Engineer: A glutamate on one of the target's helices meets both chains of this antibody Fv. The target is a bacterial UPF0033 domain-containing protein: MSELKADEEIDLTGVPCPQNAARALLRLETMETGELLRIVIDDGEPIEQVPNSVTEEGHALRRRDQLGDGRWVLFIEVA

The starting binder is: VH: QVQLVQSGAEVKKPGASVKVSCKASGYTFTDAGISWVRQAPGQGLEWMGVIVDGENRKYAQKLQGRVTMTTDTSTSTAYMELRSLRSDDTAVYYCARLLPGRLDVWGQGTTVTVSS VL: DIQMTQSPSSLSASVGDRVTITCRASEDIFGYLSWYQQKPGKAPKLLIYAADKLHTGVPSRFSGSGSGTDFTLTISSLQPEDFATYYCQQSLSGKTFGQGTKLEIK

Modelled complex:
């Protein structure tokens, strides 16, 4: 898995569910099909719920990485 | 109660610009987007674009270059400006609150008439 | 842009009838479809989102179904207040509306 280049980024550290998923989905609505959104979220409930929410809406989870501090980075491809 | 209240009717000449306002109340303004939709007399709904987080915008291709959407979070107000008006821009212009996948609350509409 | 085609363009029906309106997308929109009702001189109102989810306050006689490219709005027992024009909208890309279906009550 080599380097992915995001078209947009959003840092949702500290944003609880479901507001984090809602903000991600709203940002995705302003992007074009095929673009990548890089999302930073907390461990725990966010990493369990946000990927499900965005993929349930038809977007593709291209990559999921855990950072050294425990947070997660998602790369979501806009459908 | 969530409410969107729009500015009043406008009459414009071709070539002019119009700026319609949409004041939101009853919710945290930054938790949702604002979409703009217009409807020419006797016609269907036409999506114009959306603004999210006051910065992230997407416009209908047909209007790209002629439309600008902005917000003022201190007044919970969204704006849509359409430039280089033509007679076929005559329509009722609506703002609507954007939640993921839906426009759940709509403004009352603003009639814009473009005539020579 | 994704084109949305509604069928029929208009229909007349009686109170109590079951009414079905369809919406077809020019490409797969999965379930990203919403339905709106608009009465003359009024702003549209949201009825259904995510293809089959009923918006708060909407009567249960309204229902939505479909996925992919073919979607249906159903009114199970038509009421006099359901006279309106109905629009579908895809929410995937470009957010385009269908051309509308005018429902007249006999």
């Amino acid at each position: 898995m080599s380097e992915l280049k995001a078209d947009e980024e959003i840092d949702l550290t500290g944003v609880p569910c479901p507001q984090n998923a809602a903000r991600a989905l709203l940002r995705l609505e302003t992007m074009e099909t095929g673009e990548l959104l890089r999302i930073v979220i907390d461990d725990g409930e966010p990493i369990e719920q946000v990927p499900n929410s965005v993929t349930e809406e038809g977007h593709a989870l291209r990559r999921r990485d855990q950072l050294g501090d425990g947070r997660w980075v998602l790369f979501i491809e806009v459908a | 109660q969530v409410q969107l209240v729009q500015s009043g009717a406008e009459v414009k000449k071709p070539g002019a610009s119009v700026k319609v306002s949409c004041k939101a109340s009853g919710y945290t303004f930054t938790d949702a987007g604002i979409s703009w939709v217009r409807q020419a007399p006797g016609q269907g709904l036409e999506w114009m674009g959306v603004i999210v987080d006051g910065e992230n915008r997407k416009y209908a291709q047909k209007l790209q270059g002629r439309v600008t959407m902005t917000t003022d979070t201190s007044t919970s107000t969204a704006y849509m400006e359409l430039r280089s008006l033509r007679s076929d821009d005559t329509a009722v212009y609506y703002c609507a609150r954007l939640l993921p996948g839906r426009l759940d609350v709509w403004g009352q509409g603003t009639t814009v008439t473009v005539s020579s | 842009d994704i084109q949305m085609t509604q069928s029929p363009s208009s229909l007349s029906a009686s109170v109590g009838d079951r009414v079905t309106i369809t919406c077809r997308a020019s490409e797969d929109i999965f379930g990203y479809l919403s339905w709106y009702q608009q009465k003359p001189g009024k702003a549209p109102k949201l009825l259904i989102y995510a293809a089959d989810k009923l918006h708060t306050g909407v009567p249960s006689r309204f229902s939505g179904s479909g996925s992919g490219t073919d979607f249906t709005l159903t009114i199970s027992s038509l009421q006099p207040e359901d006279f309106a024009t109905y629009y579908c909208q895809q929410s995937l890309s470009g957010k385009t509306f269908g051309q509308g279906t005018k429902l007249e009550i006999k």

What surrounds that glutamate?

Analyst: It is E29, alongside L25, L26, R27 and T30. Numbering is sequential along each chain; HC and LC mark the binder's heavy and light chains, and unmarked residues are the target's. HC V52, HC N56, HC K58, HC L98 and HC P100 lie against this helix. E29 hydrogen-bonds to the HC G101 backbone and forms a salt bridge with LC K95, while LC Y32 sits by E57. Every structure and binding verdict here is computed, not measured.

Engineer: Could HC V52I weaken the interaction?

Analyst: Yes, it is predicted to. In CDR-H2, isoleucine covers L26 and T30 just as valine does, but HC N56 loses its contact with T30. The extra carbon may crowd an already snug spot.

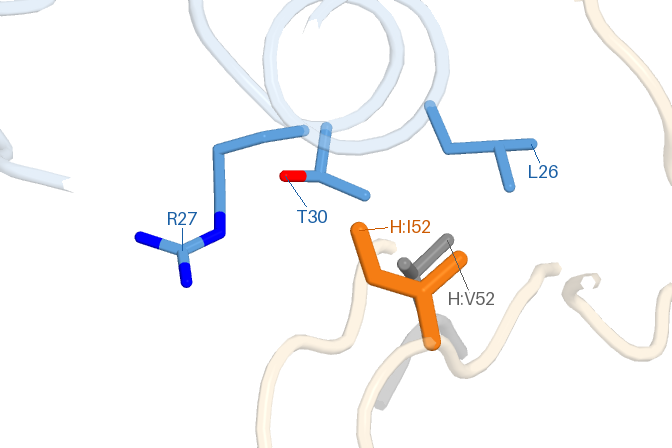
HC V52I near L26, R27 and T30, with the old side chain gray, the new one orange and target residues blue. The close-ups each come from a single predicted structure, whose polar contacts are dashed; some don't hold up in repeat predictions, and the text doesn't count them.

Engineer: Is HC K58W an improvement over the incumbent, our best design so far?

Analyst: No, it is a predicted step backward. This CDR-H2 lysine rests against T30. With tryptophan the binder has no reliable placement, so a poor fit for the bulky ring is only a guess.

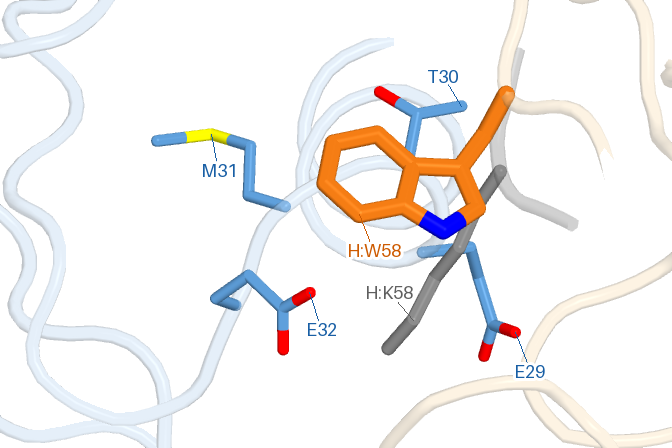
HC K58W with E29, T30, M31 and E32.

Engineer: Does HC A32D make a better or a worse binder?

Analyst: A better one, by prediction, and it becomes the incumbent. Alanine and aspartate both only graze L26 from CDR-H1, but HC N56 gains a hydrogen bond to R27. The benefit may be indirect, through how the loops settle.

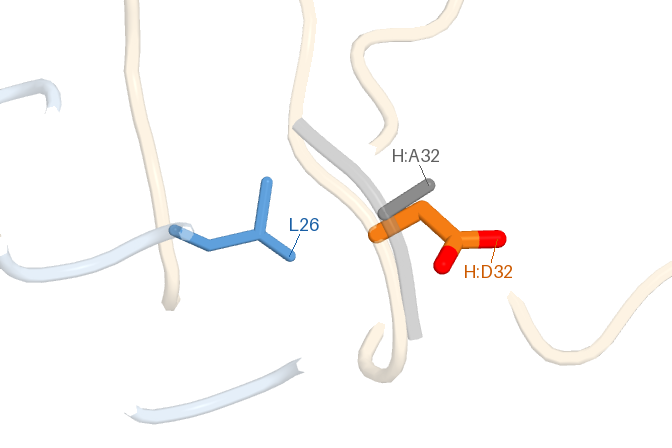
HC A32D beside L26.

Engineer: Does HC L98I make the binder stickier?

Analyst: No, the modelled binding is much weaker. Both isomers contact L26 from CDR-H3, and HC D53 even gains a salt bridge to R23, so the contacts don't explain the drop. Branching next to the backbone may suit this loop poorly.

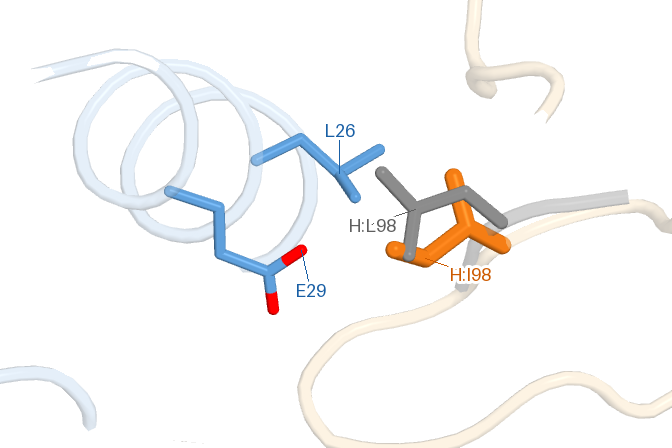
HC L98I with L26 and E29.

Engineer: Might HC D31Y weaken binding?

Analyst: Unlikely; predicted binding stays similar, and the incumbent stands. The CDR-H1 aspartate skims L26, whereas tyrosine leans on R23. HC P100 meanwhile loses contact with A22, which may cancel any gain.

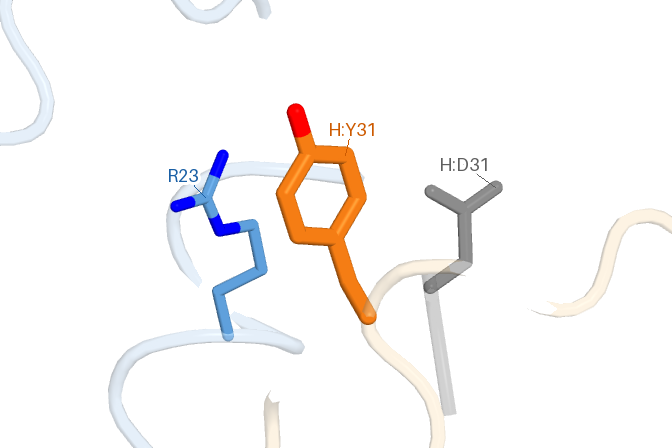
HC D31Y next to R23.

Engineer: Does HC N56Y improve on the incumbent?

Analyst: Yes, it is a predicted improvement and is kept alongside HC A32D. Like asparagine, tyrosine hydrogen-bonds to R27 and lies against R27 and T30. Its ring probably covers them more fully, and aromatic faces generally pair well with arginine.

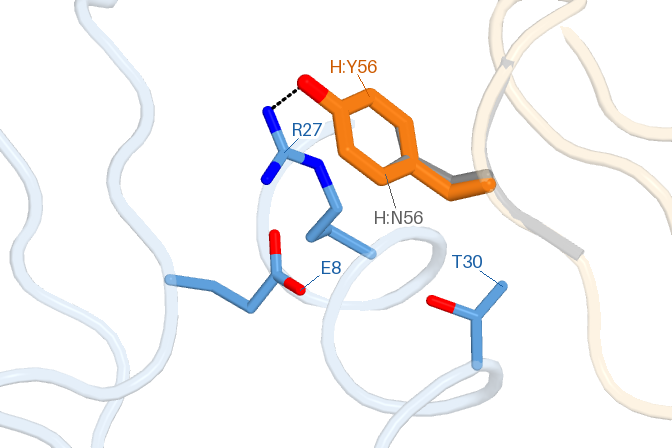
HC N56Y with E8, R27 and T30.

Engineer: Is the binder better or worse with LC S91G?

Analyst: Neither; it is computed to be comparable and isn't kept. The CDR-L3 serine only brushes E29, and glycine makes no lasting contact. HC L98 picks up contact with E29, without an evident net benefit.

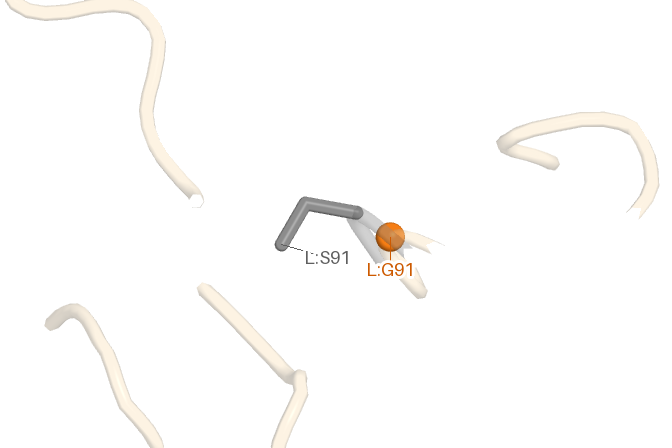
LC S91G, with no target residue close enough to be drawn.

Engineer: Is the HC L98M design stickier?

Analyst: No, less sticky in the prediction. Methionine keeps leucine's contact with L26 and also reaches E29, so added contact doesn't guarantee a gain. With isoleucine also losing, the site seems to prefer leucine's shape over greasiness alone.

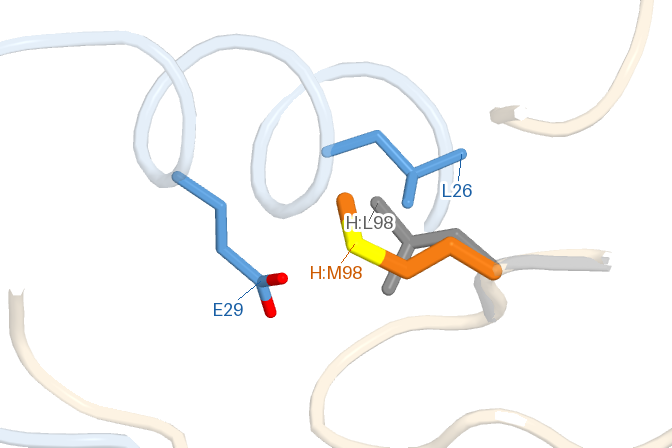
HC L98M with L26 and E29.

Engineer: Could HC Y56D loosen the interaction?

Analyst: Yes, the predicted loss is large. Aspartate still touches R27 and T30, and trades tyrosine's hydrogen bond for a salt bridge with R27. But it also puts negative charge near E8, on a target strand. That repulsion and the missing ring plausibly outweigh the bridge.

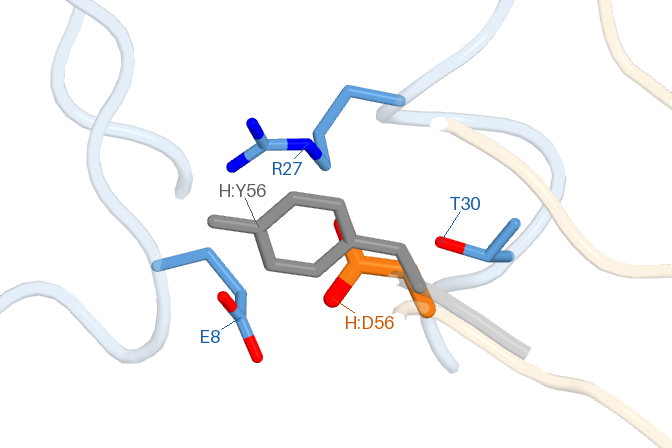
HC Y56D with E8, R27 and T30.

Engineer: Is the opposite charge, HC Y56K, an improvement?

Analyst: No, it is predicted to be a step back. Lysine lies against E8, R27 and T30, but drops the hydrogen bond and brings positive charge close to R27. HC D53 gains salt bridges to R23 and R27, and LC Y32 bonds to the G58 backbone, while HC K58 loses its bond to the M31 backbone and LC L92 leaves A79. Between E8 and R27, either charge apparently meets a like-charged neighbour.

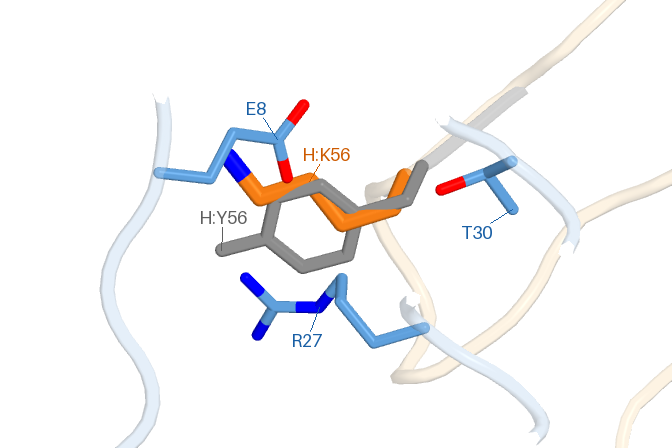
HC Y56K with E8, R27 and T30.

Engineer: Which way does LC Y32G move binding?

Analyst: Toward a better binder, as modelled, so it joins the incumbent. The CDR-L1 tyrosine rests on E57, and glycine has no persistent target contact. Yet LC F30 now meets G58, and HC L98 meets E29. Removing the ring may let its neighbours seat more closely.

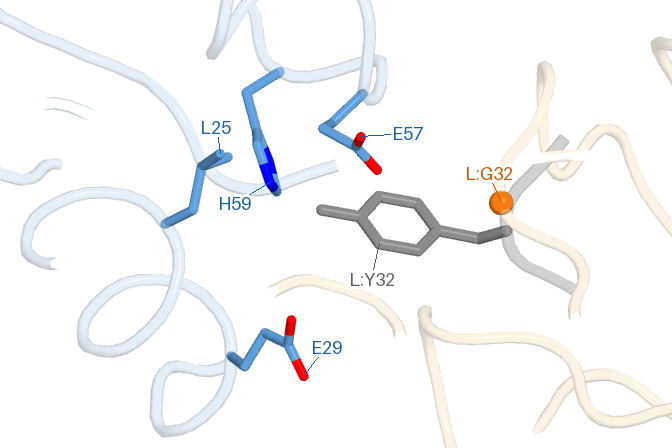
LC Y32G with L25, E29, E57 and H59.

Engineer: On this new background, does LC S91G add stickiness?

Analyst: No, it is predicted to be about equally sticky, so serine stays. Serine now grazes E57, and glycine again holds no contact. This side chain seems to contribute little in either setting.

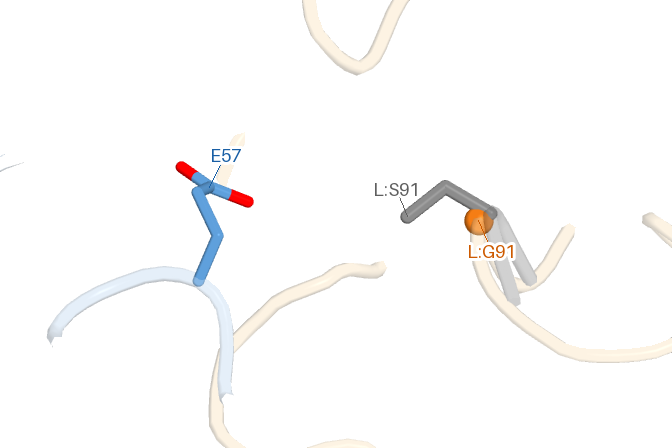
LC S91G near E57.

Engineer: Could HC P100Y weaken the hold on the target?

Analyst: Yes, and sharply, the prediction says. This CDR-H3 proline nestles against A22, L25 and L26. Tyrosine retains A22 and L25 but loses L26, and the HC G101 backbone bond to E29 disappears. Proline's compact, rigid ring probably both fits the patch and positions the next residue.

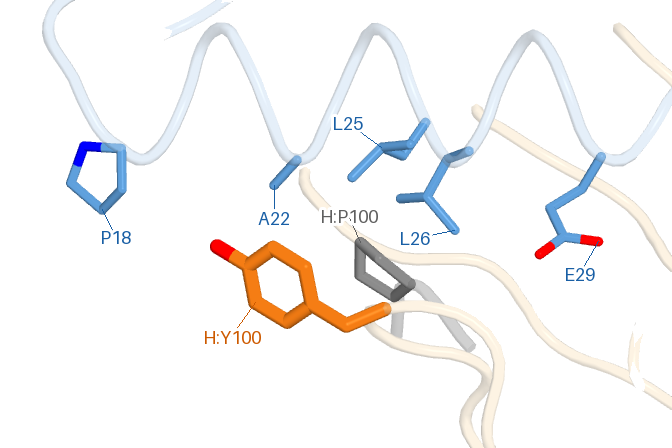
HC P100Y with P18, A22, L25, L26 and E29.

Engineer: Does HC V50I beat the incumbent?

Analyst: No, it is computed to be on par and isn't adopted. At the start of CDR-H2, isoleucine turns valine's glancing touch on E29 and T30 into real packing, but HC L98 loses E29. It looks like an even trade.

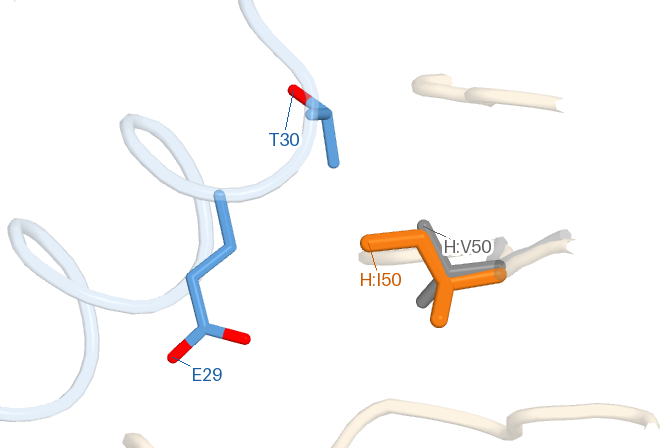
HC V50I with E29 and T30.

Engineer: Is HC D32P a change for better or worse?

Analyst: For worse, by prediction. Proline grazes L26 as aspartate does, so the contacts offer no explanation. It may constrain the CDR-H1 backbone unhelpfully.

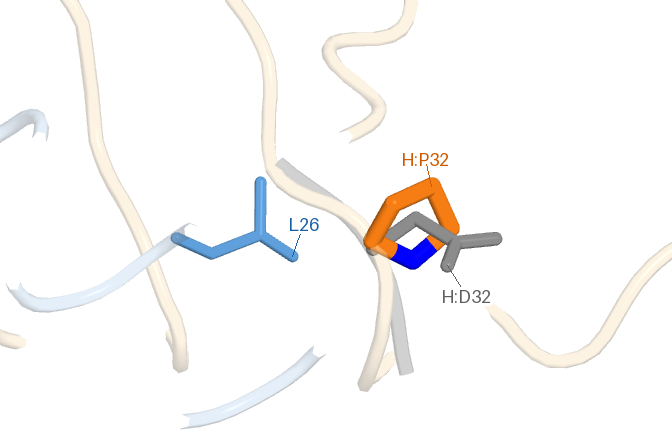
HC D32P beside L26.

Engineer: Does HC K58E make it stickier?

Analyst: No, far less sticky in the modelling. Lysine lies on T30 and hydrogen-bonds to the M31 backbone, in the loop after the helix. The glutamate design has no dependable pose. Glutamate cannot donate that bond, and nearby E29 and E32 might repel it. Given the tryptophan result too, a slim, positive donor seems preferred.

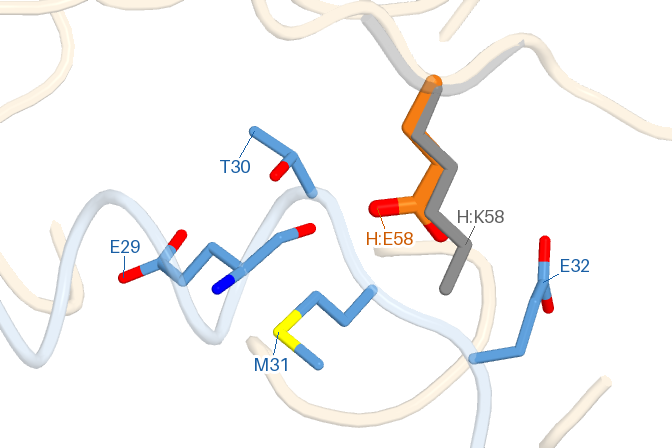
HC K58E laid onto the earlier design's pose, with E29, T30, M31 and E32.

Engineer: Might LC K95R weaken binding?

Analyst: Yes, that is the prediction. In the incumbent, this CDR-L3 lysine lies along E29 and hydrogen-bonds to its backbone. Arginine replaces both interactions with a salt bridge to E29. Close fit apparently matters more here than charge pairing alone.

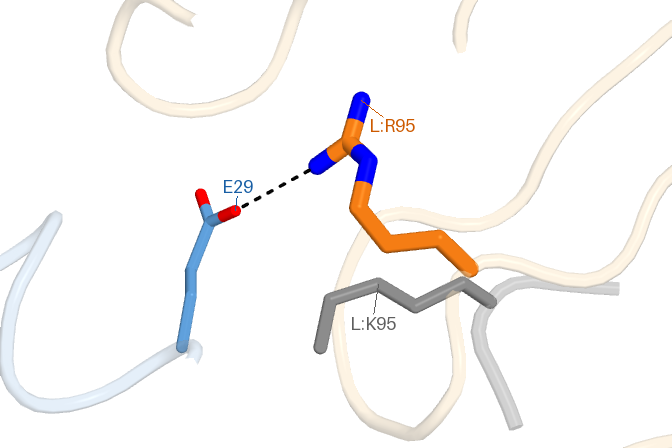
LC K95R beside E29.

Engineer: Is HC P100E an improvement?

Analyst: No, it is a large predicted setback. Proline sits on A22, L25 and L26, whereas the glutamate design cannot be placed with confidence. A flexible, charged side chain is presumably a poor match for that nonpolar patch.

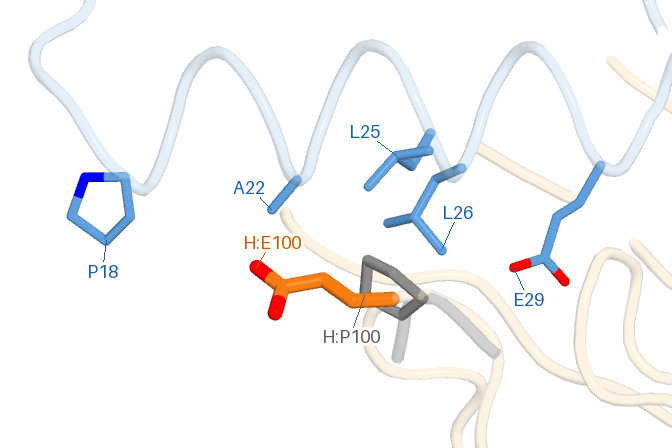
HC P100E laid onto the earlier design's pose, with P18, A22, L25, L26 and E29.

Engineer: Which design comes out best overall?

Analyst: The one carrying HC A32D + HC N56Y + LC Y32G. It is predicted to bind far better than the start, with a confidently modelled interface. Its sequence is: VH: QVQLVQSGAEVKKPGASVKVSCKASGYTFTDDGISWVRQAPGQGLEWMGVIVDGEYRKYAQKLQGRVTMTTDTSTSTAYMELRSLRSDDTAVYYCARLLPGRLDVWGQGTTVTVSS VL: DIQMTQSPSSLSASVGDRVTITCRASEDIFGGLSWYQQKPGKAPKLLIYAADKLHTGVPSRFSGSGSGTDFTLTISSLQPEDFATYYCQQSLSGKTFGQGTKLEIK

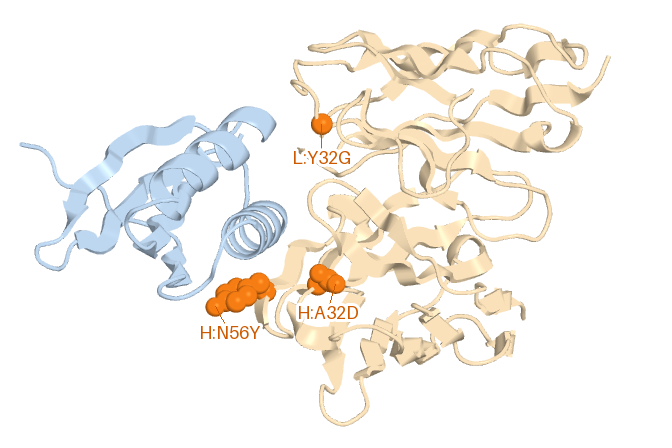
The whole final complex, with the target pale blue, the binder pale orange and side chains that differ from the start as orange spheres.

Engineer: What does this target want from a binder?

Analyst: The predictions favor a close fit along the helix from A22 to T30. Its nonpolar face takes proline at HC 100, leucine at HC 98 and valine at HC 52. R27 prefers a neutral, hydrogen-bonding aromatic at HC 56. At the helix's end, lysines at HC 58 and LC 95 bond to the backbones of M31 and E29, and the HC G101 backbone also holds E29.

Around the edge, the predictions favor aspartate at HC 32 and glycine at LC 32, with LC F30 against G58 and LC L92 against A79. HC 31, HC 50 and LC 91 tolerate the substitutions tried. They disfavor either charge at HC 56, proline at HC 32, and bulkier or reshaped side chains in the core, even conservative ones. A new salt bridge is no assurance of better predicted binding.